Side-chain chemistry of a nanobody against a DUF2750 protein

The site considered here, on a DUF2750 domain-containing protein from Bacillota, mixes acidic, basic, aromatic and aliphatic side chains across strands and loops. Covering such a surface strips water from its polar groups, and a binder has to repay that cost while also fitting the shape of the site.

Target sequence: MRRYAYLKEPIKTNKKDYIYKIMLYQTKKDGVYLFMYCKKDAVQCSFDYWYKTVEDVYEDWNDLVNEKGWISIDDPLPYCQHDAFLPIRVKGRDIGEPQWGKLEILENGKWKEYISD

Starting nanobody (VHH): QVQLVESGGGLVQPGGSLRLSCAASGFIFFFQDINWVRQPPGKGLEWVSDIRADTYTSTYVDSVEGRFTIIRDNDKKMVYLQMTSLKTEDTAVYYCAKDTDPLEEQFKDHEGQGTQVTVSS

All structures and binding effects described here are computed estimates that would need confirming by experiment. Residues are numbered sequentially along each chain, not by an antibody scheme. Each mutant is built on, and compared with, the current lead, meaning the best design so far.

1. D33M replaces a binder aspartate that only grazes target S46. Incorporating it is predicted to boost affinity greatly, and the mutant becomes the current lead. M33 rests against target D48 and hydrogen-bonds to it through the backbone, while binder F30, F31 and Q32 gain contacts with target Y33, W50 and C45, respectively. Removing a negative charge near D48 probably lets this loop settle closer.

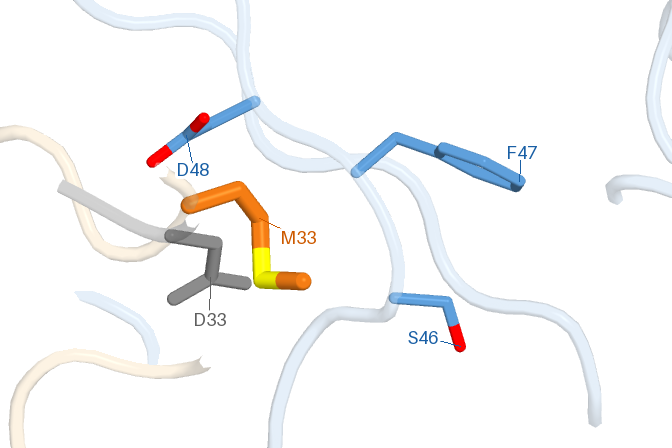
D33M, with the old side chain in gray, the new one in orange and target S46, F47 and D48 in blue. Throughout, dashed lines are the polar contacts of just the one model drawn; the text counts only contacts that most of the models share.

2. E104K reverses the charge of a residue whose backbone hydrogen-bonds to target N14. It is worth a look, because it improves predicted binding, and it is carried forward. K104 has no stable partner, but binder F27, P102 and L103 gain contacts with target W50, I19 and L64, respectively, as binder F30 leaves target Y33. The benefit seems indirect, since the lysine's own contacts do not explain it.

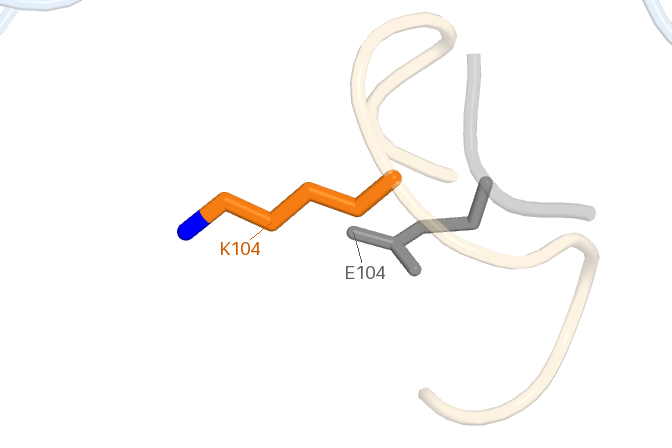
E104K, with no target residue near enough to be drawn.

3. R52D changes an arginine that lies against target Q44, hydrogen-bonds to the backbone of C45 and forms a salt bridge with D83. When introduced into this binder, it severely impairs predicted binding and is not kept. The complex can no longer be modelled reliably. An aspartate would lack the arginine's reach and hydrogen-bond donors, and would probably repel target D83.

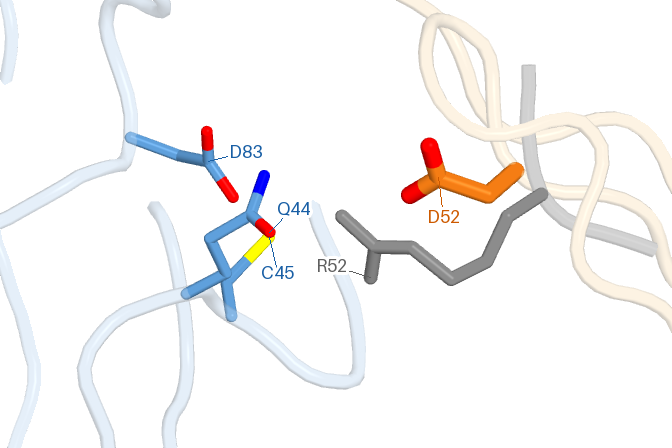
R52D with target Q44, C45 and D83.

4. R52D+D109Q removes the same arginine from target Q44, C45 and D83, and also neutralizes an aspartate that brushes target Y49. Incorporating the pair is expected to reduce affinity sharply, so the current lead stands. Again no dependable pose emerges. R52D is enough to account for this, and the effect of D109Q alone remains unknown.

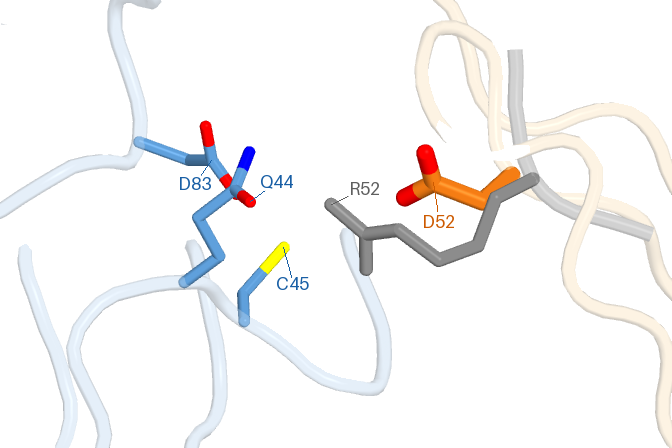
R52D in the double mutant, with target Q44, C45 and D83.

5. Q106T shortens a glutamine that leans on target N14. The edit is instructive because it weakens modelled binding, and it is dropped. T106 makes only glancing contact with N14, which suggests that a short, branched side chain cannot span the gap that glutamine does.

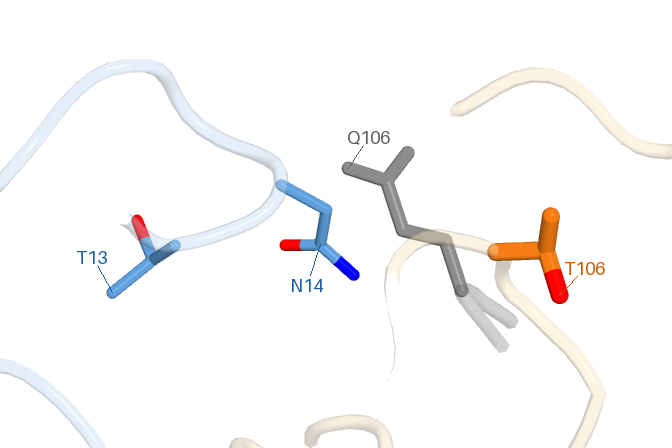
Q106T with target T13 and N14.

6. L103E puts an acid in place of the binder leucine that nestles against target D60, W61 and L64. In this binder, it causes a large predicted loss of binding, so leucine stays. The mutant cannot be placed on the target with confidence. A carboxylate would probably be costly to bury in this largely nonpolar patch, especially beside target D60.

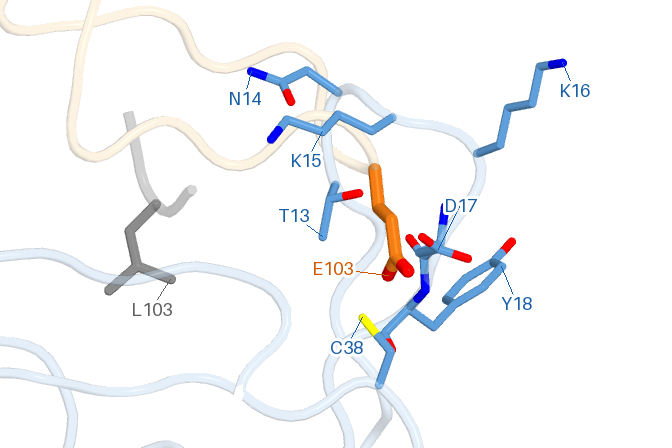
Binder L103E laid onto the earlier design's pose, with target T13 through Y18 and C38.

7. F27L exchanges a ring that contacts target Y33 and W50 for a smaller aliphatic group. Incorporating it is predicted to reduce affinity, and it is not retained. L27 holds no lasting contact, and binder F31 also comes away from target D48, Y49 and W50. In this pose, the ring may help seat the neighbouring loop.

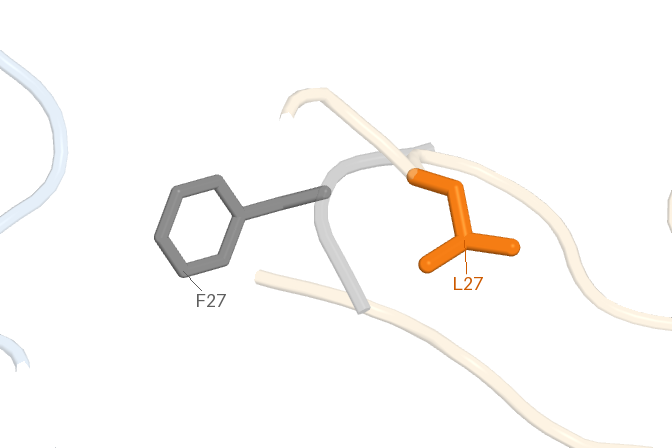
F27L, with the old binder laid onto the new pose and no target residue close enough to draw.

8. D101E+F107E alters an aspartate that touches target Y49 near the like-charged D60, and a phenylalanine resting on target N14. The pair merits attention because it greatly impairs computed binding; neither edit is kept. E101 has the same neighbours as before, while E107 loses hold of the target. The pose shifts, with binder F31, for example, leaving target D48 and Y49 for H82. Lost ring packing and added negative charge are plausible causes, but the two edits cannot be separated.

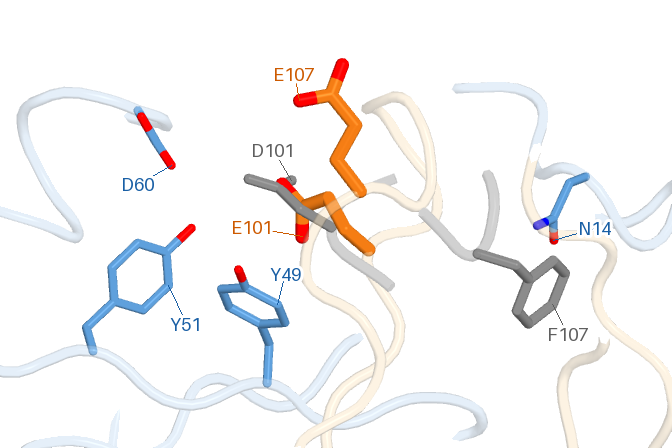
D101E+F107E with target N14, Y49, Y51 and D60.

9. R52M substitutes a long, neutral side chain for the arginine that engages target Q44, C45 and D83. When introduced, it strongly impairs predicted binding, and the current lead is unchanged. No trustworthy pose results. Methionine brings no charge to repel D83, so losing the arginine's salt bridge and hydrogen bond appears damaging in itself.

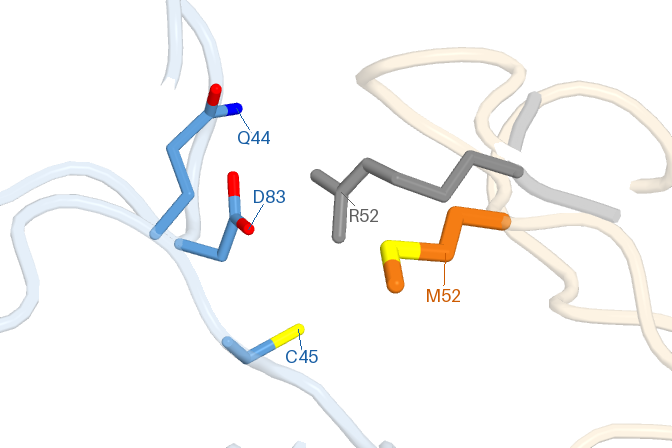
R52M laid onto the earlier design's pose, with target Q44, C45 and D83.

10. Y56G removes a side chain that lies against target W100. Incorporating it is expected to lower affinity, so tyrosine stays. G56 makes no persistent contact, although binder F30 regains target Y33. The likely cost is the lost aromatic packing, perhaps with added flexibility from glycine.

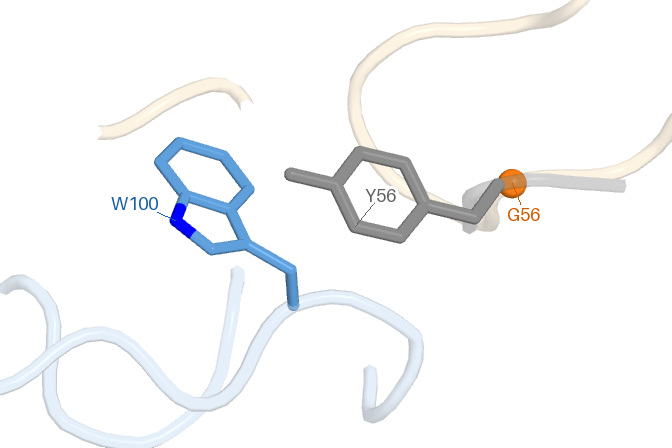
Y56G with target W100.

11. D54N converts an acid to its amide. Binder D54 hydrogen-bonds to target Q44 and Q81, contacts target L103, pairs backbones with target G101 and sits near the like-charged target D83. The edit is worth a look, because it sharply weakens predicted binding, and it is discarded. No reliable pose is found. Although the nearby acid looks unfavourable, this network may need two acceptor oxygens, and asparagine replaces one with a donor.

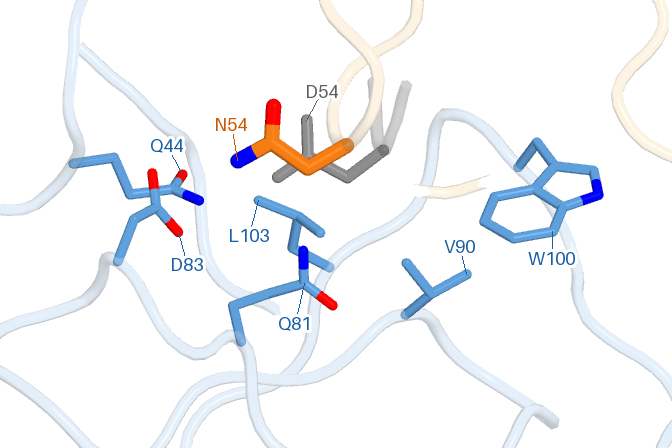
D54N laid onto the earlier design's pose, with target Q44, Q81, D83, V90, W100 and L103.

12. F31H+Q32R changes adjacent residues. Binder F31 contacts target Y33, D48, Y49 and W50, while binder Q32 touches target C45 and makes a backbone hydrogen bond to D48. When introduced together, the edits improve predicted binding, and this mutant becomes the current lead. The pose shifts: H31 meets target H82, and R32 lies against target Y33 and forms a salt bridge with D48. Binder F30 gains target R93 and W100, and binder M33 gains target F47. In exchange, binder F27 leaves target W50, and binder N35 and D99 lose their links to target K15. The new salt bridge may contribute, but neither edit is tested alone.

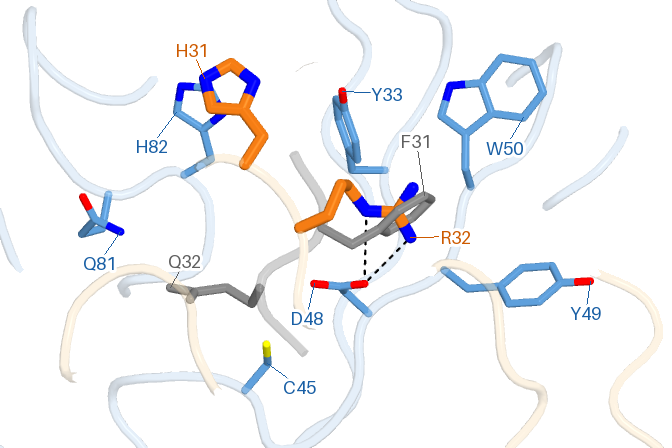
F31H+Q32R with target Y33, C45, D48, Y49, W50, Q81 and H82.

13. M33N puts a short amide in place of the methionine that now lies along target S46, F47 and D48. Incorporating it is predicted to reduce affinity greatly, so methionine is kept. N33 preserves the backbone hydrogen bond to D48 but none of the packing, and binder P102 and K104 lose their backbone bonds to target N14. Since aspartate and asparagine both fare poorly here, methionine probably offers useful nonpolar bulk as well as neutrality.

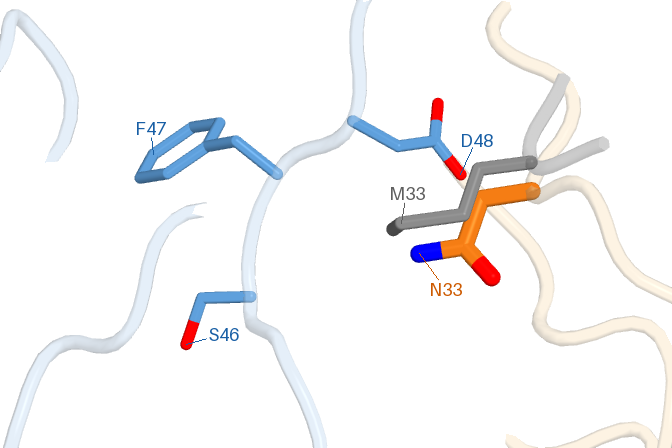
M33N with target S46, F47 and D48.

14. R52Y+T100V replaces the arginine facing target Q44, C45 and D83, along with a threonine that skims target D48 and Y49. This pair is informative because it severely impairs modelled binding; it is set aside. Y52 only brushes target C45 and S46, while V100 remains as peripheral as threonine. Given the other substitutions at position 52, losing arginine is the likelier cause, though T100V is not isolated.

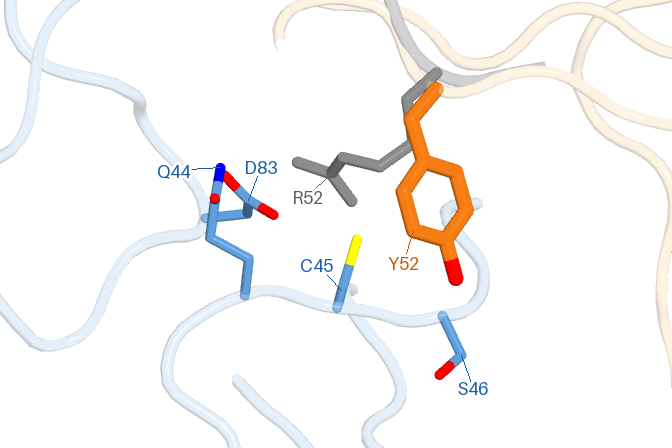
R52Y with target Q44, C45, S46 and D83.

15. T55N changes a threonine that rests on target L103. When introduced into this binder, it has essentially no effect on predicted binding, and the current lead stands. N55 keeps that contact and adds a hydrogen bond to target S116. The new bond may simply replace comparable ones with water.

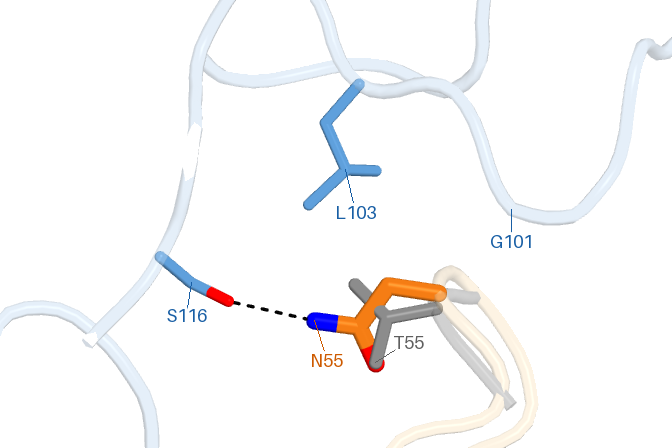
T55N with target G101, L103 and S116.

16. R32M+L103W replaces the arginine that meets target Y33 and D48, and enlarges the binder leucine now lying against target I11 and W61. Incorporating both is expected to reduce affinity, and neither is kept. M32 contacts target C45, D48 and D83, with a backbone hydrogen bond to D48 in place of the salt bridge. W103 adds target I19 and M36, while binder F30 loses target R93 and binder K104 and D109 lose hydrogen bonds. Extra packing apparently fails to repay these losses, though either edit could be responsible.

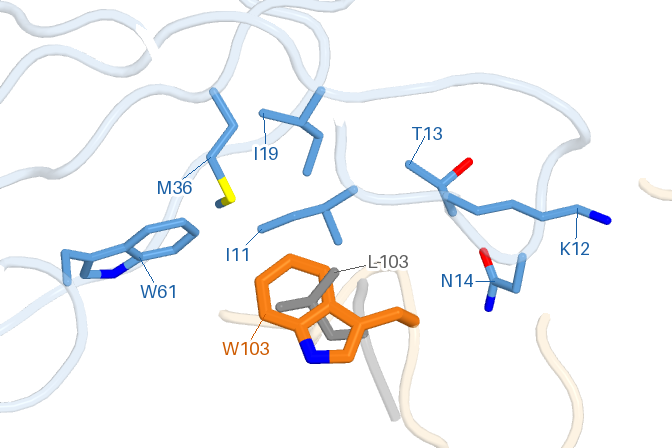
Binder L103W with target I11, K12, T13, N14, I19, M36 and W61.

The best design overall is mutant 12, which carries F31H+Q32R+D33M+E104K. It is predicted to bind far better than the starting nanobody, and its interface is modelled with confidence.

Final sequence: QVQLVESGGGLVQPGGSLRLSCAASGFIFFHRMINWVRQPPGKGLEWVSDIRADTYTSTYVDSVEGRFTIIRDNDKKMVYLQMTSLKTEDTAVYYCAKDTDPLKEQFKDHEGQGTQVTVSS

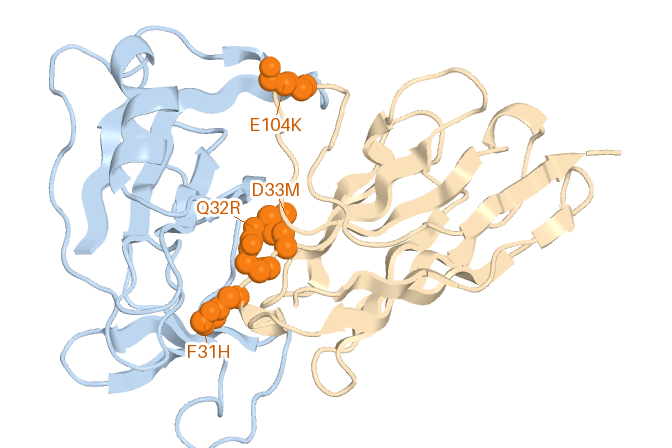
The final complex, with the target in pale blue, the binder in pale orange and the side chains that differ from the start as orange spheres.

Against this target, the predictions favor a precise polar core: binder R52 facing target Q44, C45 and D83, and binder D54 hydrogen-bonding to target Q44 and Q81. They also favor nonpolar side chains at two binder positions, methionine at 33 along target S46 to D48, and leucine at 103 against target I11 and W61. Binder H31 and R32 are favored as a pair, meeting target H82 and D48.

Around that core, the binder does best with tyrosine at 56 against target W100, glutamine over threonine at 106, and lysine over glutamate at 104. Phenylalanine is preferred at 27, at least in the earlier pose, while 55 accepts threonine or asparagine. The predictions argue against replacing binder R52, turning D54 into an amide, putting short polar residues at 33 or burying an acid at 103. Additional contacts alone are no assurance of better predicted binding.